# Editing a nanobody against an FCP1 homology domain protein

The target is an FCP1 homology domain-containing protein from a marine sediment metagenome.

Target sequence: MKPWIGVDLDGTLAEFHPVDDLNSLSFNPTGIGEPIQLMVDKVKCLLDRGDEVKIFTARVSEEWPERCGASKQDIREAIDNWLLKTFGRLLPVTCTKDSYCIELWDDIARSVVRNTGRIRG

Starting nanobody, numbered sequentially along the chain: QVQLQESGGGLVQAGGSLRLSCTASGRTSGILVMGWFRQAPGKEREFVATVPWRSGITDYADSVKGRFTISRDNAKNTVYLQMNSLKPEDTAVYYCAALVRTPSNPYGSDVYWGQGTQVTVSS

The predicted pose of the binder on its target:
């Protein structure tokens, strides 16, 4: 296994506007927003350096097929098509962190200072 | 397991037209999406157009909208790119791509690429 950098999809690589209504079945598990080009370019730089990058997204978690009726395959096809159009290649996709994950890029993450209990600004 | 063969490239004057074809062979039953990408000298390969095999709802890069048309013939496993009103900046190697379902990973896909066909638009 090679160390990898996890990069979130919705809100980080792709525009994402959260659903405000709990009764809304309009969350589209296969609908992915437009690429955020500045972030796409940063990830391309990681890839150019030879870093292992994985798309780290809740869209592939087990919960979505049952919540929204879309198959896992439909969801994965949508992600793979988006990656191909945006990056010209596929990237590994996961919703699981393992011991080889060395960095996360995520709009909902809080950075912490290691071993201090402090949140970084 | 999937082979892609492009044809139809060449040299054309600005304002002219070309039609590219790409035929898939091999294990074509899992094709999900086919499309075209291009790579100009010194640039990264960029998206041009795609068509999902079942829905047929096409997508285009902004730079080609209104000038290029992608179409498909599912019976022949063939996708076409009609390129009209060509400009010198359309000069590139055009690659056919296919997104194909992975049998050994039912929740994943593989991408297959053709060898590329040169399109040169002279001013």
């Amino acid at each position: 296994m090679k160390p990898w950098i996890g990069v979130d999809l919705d809100g980080t690589l792709a525009e994402f506007h959260p659903v405000d209504d709990l009764n809304s079945l309009s969350f589209n598990p296969t609908g992915i927003g437009e690429p955020i080009q500045l972030m796409v370019d940063k990830v391309k730089c990681l890839l150019d350096r030879g870093d292992e990058v994985k798309i780290f997204t809740a869209r592939v978690s087990e919960e979505w097929p049952e919540r929204c009726g879309a198959s896992k395959q439909d969801i994965r096809e949508a992600i793979d098509n988006w990656l191909l159009k945006t990056f010209g290649r596929l990237l590994p996709v996961t919703c699981t962190k393992d011991s080889y994950c060395i960095e996360l890029w995520d709009d909902i993450a809080r950075s912490v200072v290691r071993n201090t209990g402090r949140i970084r600004g | 397991q999937v082979q892609l063969q492009e044809s139809g490239g060449g040299l054309v004057q600005a304002g002219g037209s070309l039609r590219l074809s790409c035929t898939a062979s091999g294990r074509t039953s899992g094709i999900l999406v086919m499309g075209w990408f291009r790579q100009a000298p010194g640039k990264e390969r960029e998206f041009v157009a795609t068509v999902p095999w079942r829905s047929g709802i096409t997508d285009y890069a902004d730079s080609v909208k209104g000038r290029f048309t992608i179409s498909r013939d599912n019976a022949k496993n063939t996708v076409y790119l009609q390129m009209n009103s060509l400009k010198p900046e359309d000069t590139a190697v055009y690659y056919c791509a296919a997104l194909v379902r992975t049998p050994s990973n039912p929740y994943g896909s593989d991408v297959y690429w053709g060898q590329g066909t040169q399109v040169t638009v002279s001013s």

All structures and changes in binding described here are computed, and none has been confirmed by measurement.

## CDR3 and CDR2 at the target's Asp80, Leu84 and Lys85

Round 1 makes the replacement S109W in CDR3. After it, the binder shows a large predicted loss of affinity relative to the starting design. The binder's Ser109 rests against the target's Asp80 and hydrogen-bonds to it, whereas the tryptophan variant has no reliably modelled complex. A small hydroxyl suits a nearby carboxylate, and a bulky indole probably cannot fit in the same space.

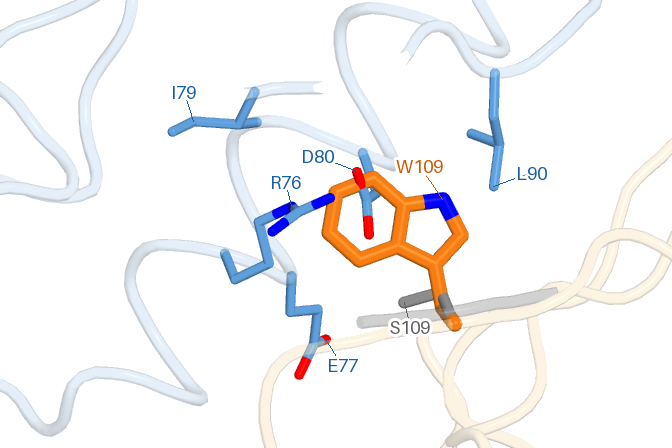
S109W overlaid on the earlier design's pose near target Arg76, Glu77 and Asp80, with the old side chain gray, the new one orange and target residues blue. Only one of the repeated predictions is pictured each time, with dashes for its possible hydrogen bonds; the description keeps to bonds found in a majority of the models.

Round 2 tries D59E in CDR2, and predicted binding deteriorates relative to the starting design, still the best so far. Both aspartate and glutamate form a salt bridge with the target's Lys85, so the contacts do not explain the drop. The longer side chain may pay more to hold the same pairing.

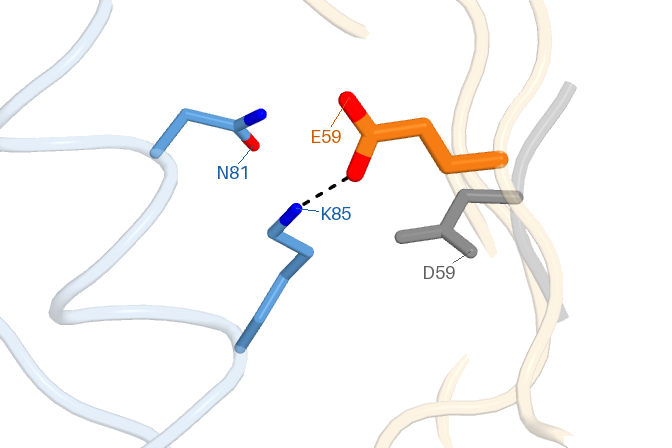
D59E beside the target's Asn81 and Lys85.

The S109F variant of round 3 is predicted to be a far weaker binder than the best design so far, and its placement on the target is uncertain. Phenylalanine is smaller than tryptophan but has no side-chain donor for the target's Asp80. Both crowding and the loss of serine's hydrogen bond could contribute.

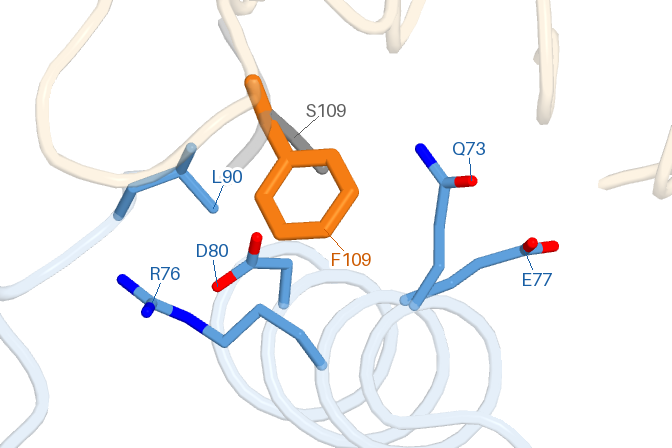
S109F overlaid on the earlier pose, near the target's Arg76, Glu77 and Asp80.

Introducing V111M in round 4 sharply lowers the computed affinity. The binder's Val111, in CDR3, sits against the target's helical Leu84 and the loop residue Leu90, a natural nonpolar match. With methionine, no dependable binding arrangement emerges. It is also nonpolar, which suggests that valine's short, branched shape matters here.

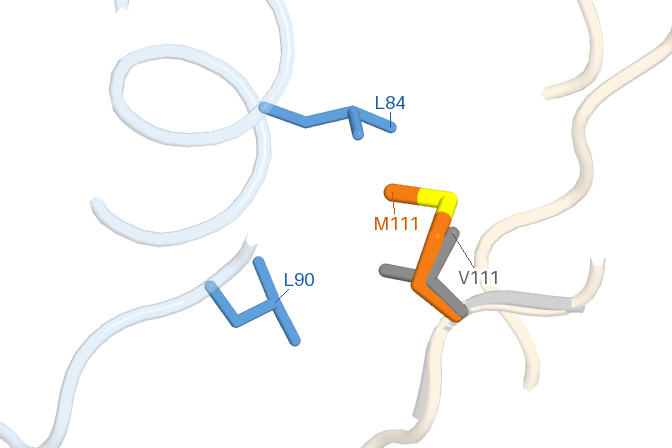
V111M overlaid on the earlier pose beside the target's Leu84 and Leu90.

## CDR1 and its neighbors along Glu77 and Asn81

Round 5 brings L32I in CDR1, and predicted affinity goes up. Isoleucine lies against the target's Glu77 just as leucine does, but the binder's Arg101 now gains a salt bridge with that glutamate. Moving the branch closer to the backbone may help the neighboring side chains settle into this pairing. L32I is carried forward.

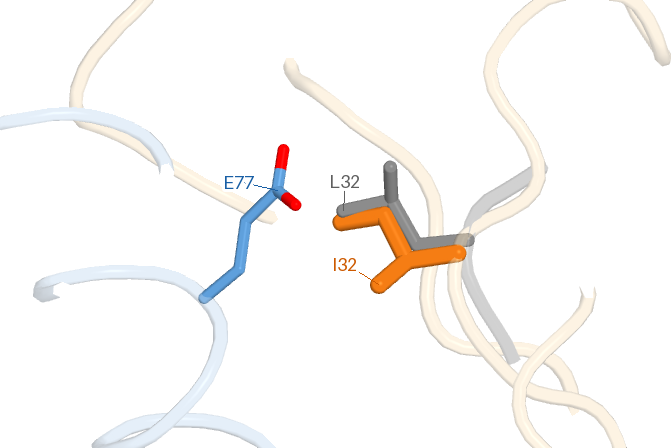
L32I next to the target's Glu77.

After I32K in round 6, the binder is expected to lose much of its affinity compared with the best design so far. Lysine looks like an obvious partner for the target's Glu77, yet isoleucine's contact gives way to a complex that cannot be modelled with confidence. With the binder's Arg101 already supplying a positive charge, nonpolar packing may be more useful at this position.

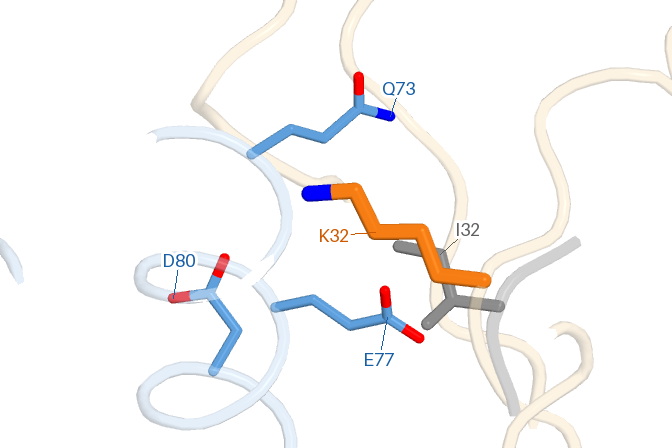
I32K with the target's Gln73, Glu77 and Asp80.

Round 7 combines L99W and Y107A in CDR3, and predicted binding deteriorates badly. The binder's Leu99 nestles against the target's Asp80, Asn81 and Leu90. Its Tyr107 lies along Lys72 and Gln73 and makes a backbone hydrogen bond to Arg76. The variant has no trustworthy pose. One replacement could overfill a snug site and the other removes a broad ring, but their effects cannot be separated.

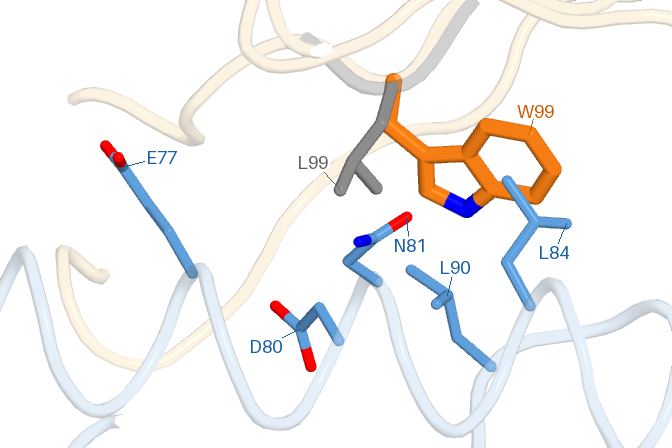
L99W overlaid on the earlier pose among the target's Asp80, Asn81, Leu84 and Leu90.

The V33F variant of round 8, set against the best design so far, is a weaker binder in the predictions. This CDR1 position touches the target's Asn81 with either side chain. The ring finds no new partner, and its bulk may be awkward beside the polar amide, though the contacts alone do not show why.

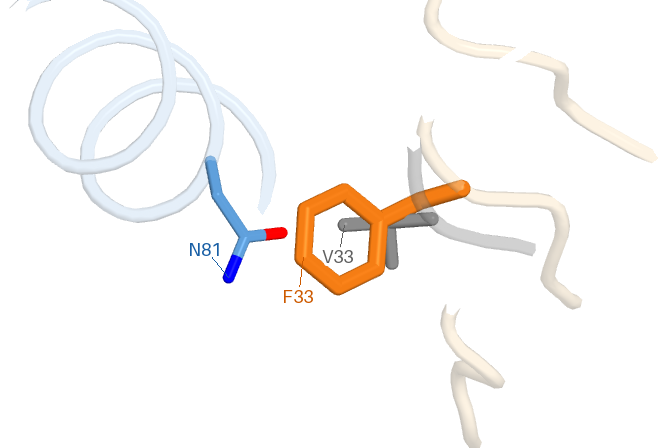
V33F against the target's Asn81.

Introducing T50Q and R101Q together in round 9 greatly decreases predicted affinity. The binder's Thr50, in CDR2, only grazes the target's Lys85, while Arg101, in CDR3, leans on Gln73 and pairs with Glu77. The variant cannot be placed reliably. Neutral glutamine cannot keep that salt bridge, but the longer side chain at position 50 could be just as responsible.

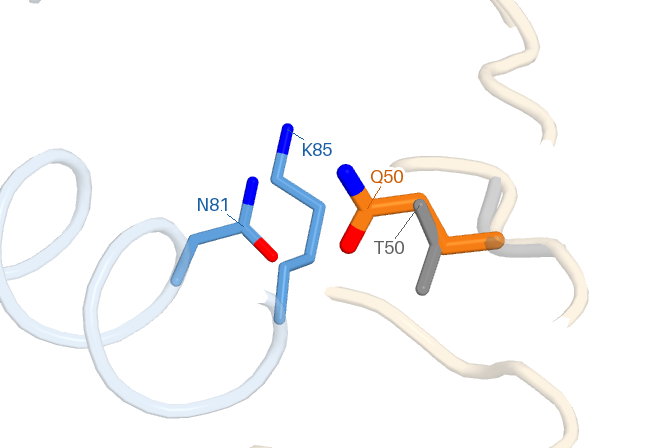
T50Q overlaid on the earlier pose near the target's Asn81 and Lys85.

With I32M in round 10, predicted affinity falls steeply. Isoleucine's contact with the target's Glu77 again gives way to an uncertain complex. Methionine is uncharged, so charge alone cannot account for the results at this position. Both it and lysine are long and unbranched, suggesting a preference for a compact, branched side chain.

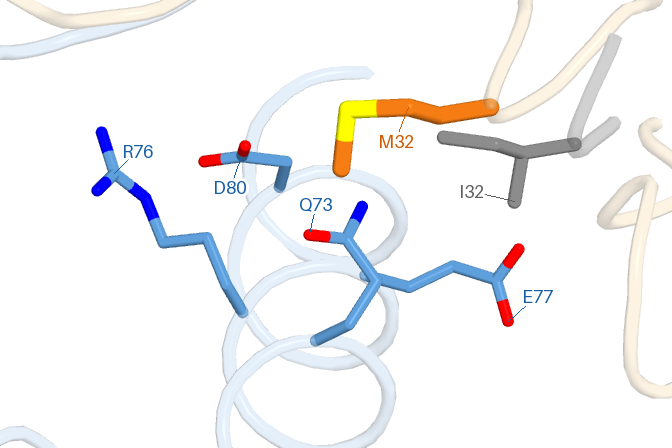
I32M near the target's Gln73, Arg76, Glu77 and Asp80.

## The CDR3 loop from Gln73 to Leu90, and nearby CDR1

After P106S in round 11, the binder shows a predicted gain in affinity over the best design so far. Proline and serine both just brush the target's Gln73, and the differences appear nearby. The binder's Tyr107 now lies against Arg76, and Ser109 adds a backbone hydrogen bond to Asp80. Removing proline's backbone constraint plausibly lets CDR3 settle closer to the helical surface. P106S is kept alongside L32I.

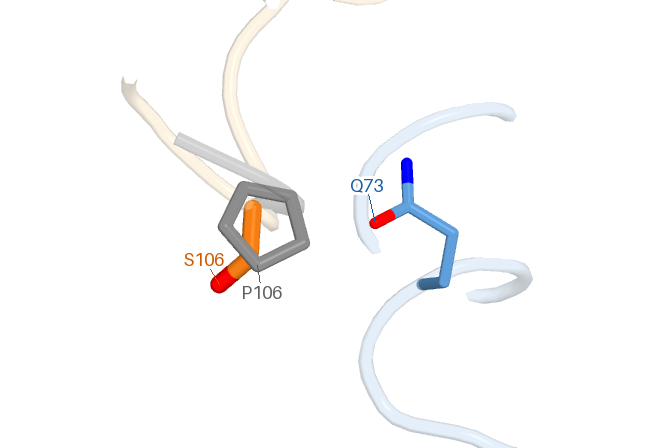
P106S beside the target's Gln73.

Round 12 tries S109Y, and modelled binding deteriorates severely. Serine now holds the target's Asp80 through both its side chain and its backbone, while the tyrosine variant yields no credible pose. Tyrosine has a hydroxyl too, but at the far end of a ring. As with tryptophan and phenylalanine, the likely problem is bulk where the loop approaches the target closely.

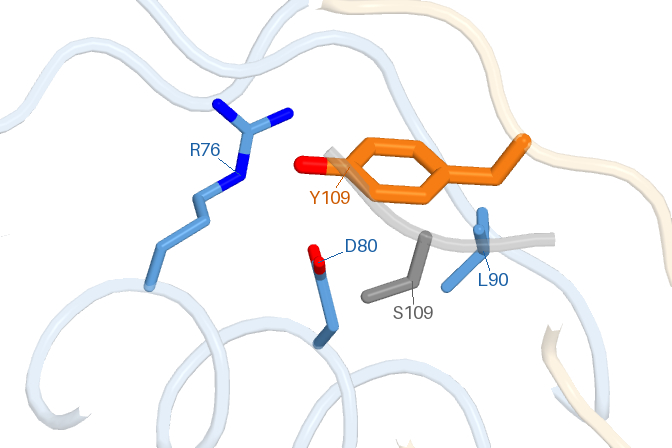
S109Y with the target's Arg76, Asp80 and Leu90.

The V33T variant of round 13 is predicted to bind about as well as the best design so far. Valine makes only slight contact with the target's Asn81 at this stage, and threonine forms a hydrogen bond to it. That bond may simply repay the cost of taking a hydroxyl out of water. Since phenylalanine fares worse, size seems to matter more than polarity here. Valine stays.

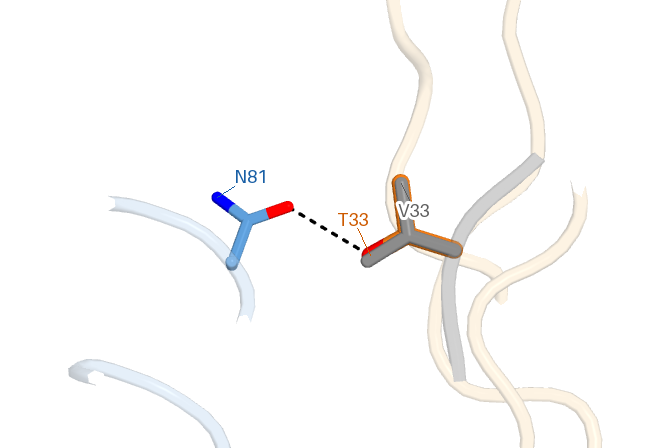
V33T beside the target's Asn81.

Introducing V111Q in round 14 strongly reduces the expected affinity. Valine's fit against the target's Leu84 and Leu90 gives way to a binding mode too uncertain to read. A polar amide is a poor match for leucines, and glutamine is also longer than valine. Taken with methionine, this points to a short nonpolar side chain.

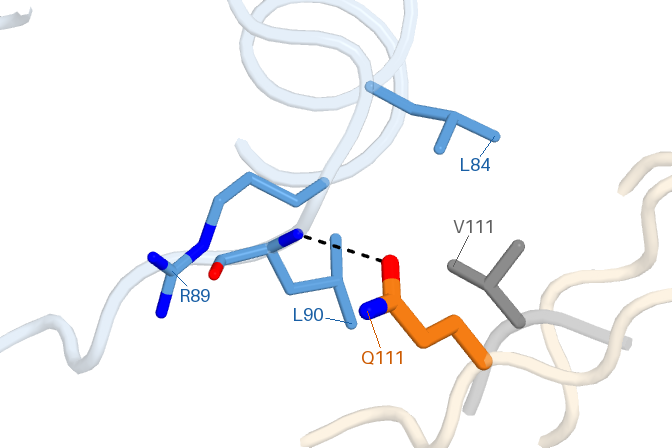
V111Q near the target's Leu84, Arg89 and Leu90.

## CDR2 and the helical face from Lys72 to Lys85

Round 15 pairs P52L with R54K in CDR2, and predicted affinity rises. The binder's Pro52 has no consistent contact with the target, whereas leucine lightly touches Asn81. Arg54 forms a salt bridge with the target's Asp74, which lysine gives up without finding another steady partner. Meanwhile, the binder's Thr50 settles against Lys85.

A small rearrangement of CDR2 may outweigh the lost salt bridge, though neither replacement can be credited alone. Both are carried forward.

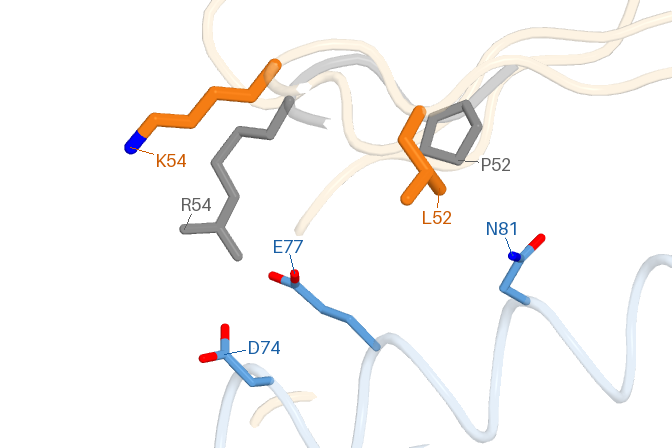
P52L and R54K with the target's Asp74, Glu77 and Asn81.

After I32N and L99R in round 16, the binder is predicted to suffer a large loss of affinity relative to the best design so far. Ile32 had rested on the target's Glu77, and Leu99 on Asp80, Asn81 and Leu90, but the variant has no dependable pose. Both replacements trade a branched hydrocarbon for a polar or charged group. Lost packing could outweigh any attraction to the nearby acids, although the blame cannot be divided.

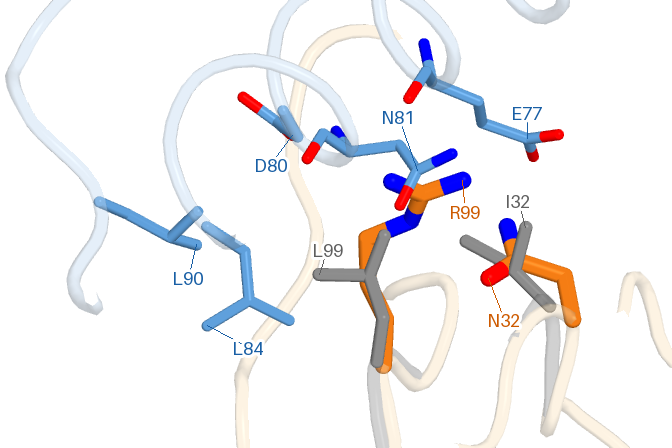
L99R, from the variant that also carries I32N, overlaid on the earlier pose near the target's Glu77, Asp80, Asn81 and Leu90.

Round 17 makes Y107F, and predicted binding is essentially unchanged. Phenylalanine lies along the target's Lys72, Gln73 and Arg76 just as tyrosine does. The ring appears to do the work against these long side chains, with little help from the hydroxyl. Tyrosine is retained.

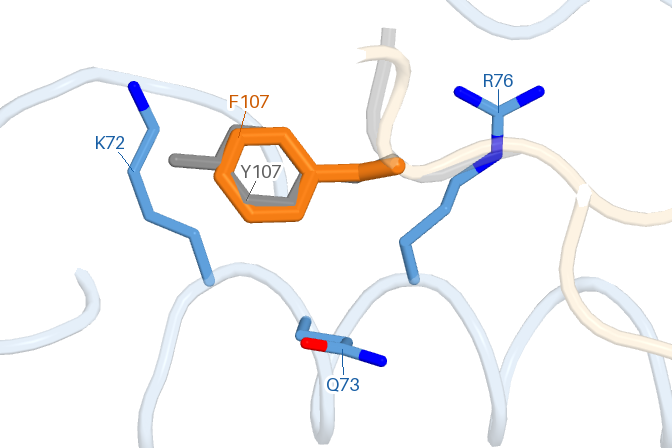
Y107F against the target's Lys72, Gln73 and Arg76.

## The whole interface

The best design overall comes from round 15 and carries L32I, P52L, R54K and P106S. It is predicted to bind far better than the starting nanobody, with a confidently modelled interface.

Final sequence: QVQLQESGGGLVQAGGSLRLSCTASGRTSGIIVMGWFRQAPGKEREFVATVLWKSGITDYADSVKGRFTISRDNAKNTVYLQMNSLKPEDTAVYYCAALVRTPSNSYGSDVYWGQGTQVTVSS

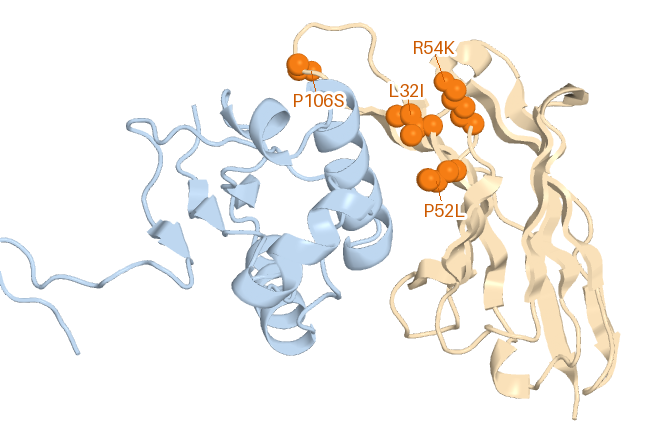
The final complex, with the target pale blue, the binder pale orange and side chains that differ from the start as orange spheres.

The predictions favor a binder that fits closely along the target's helical surface from Lys72 to Lys85 and reaches Leu90. CDR3 carries much of this contact. It does best with a small serine at 109 hydrogen-bonding to Asp80, a short valine at 111 against Leu84 and Leu90, and either aromatic ring tested at 107. Leu99 and Arg101, the partner of Glu77, look worth keeping, though each was only changed alongside another residue.

In CDR1, the models prefer branched isoleucine at 32 and a small valine or threonine at 33. In CDR2, they prefer aspartate to glutamate at 59, opposite Lys85. The untested framework adds Phe37, Phe47 and Trp113 around the target's Leu84 and Lys85, plus a salt bridge from the binder's Glu44 to the target's Lys44.

Changes at the edge of the contact, such as serine at 106 or Leu52 together with Lys54, are favored and seem to help their neighbors fit. What the predictions advise against is aromatic bulk at 33 or 109, long flexible side chains at 32 or 111, and trading snug nonpolar packing for a charge just because an acidic target residue lies nearby.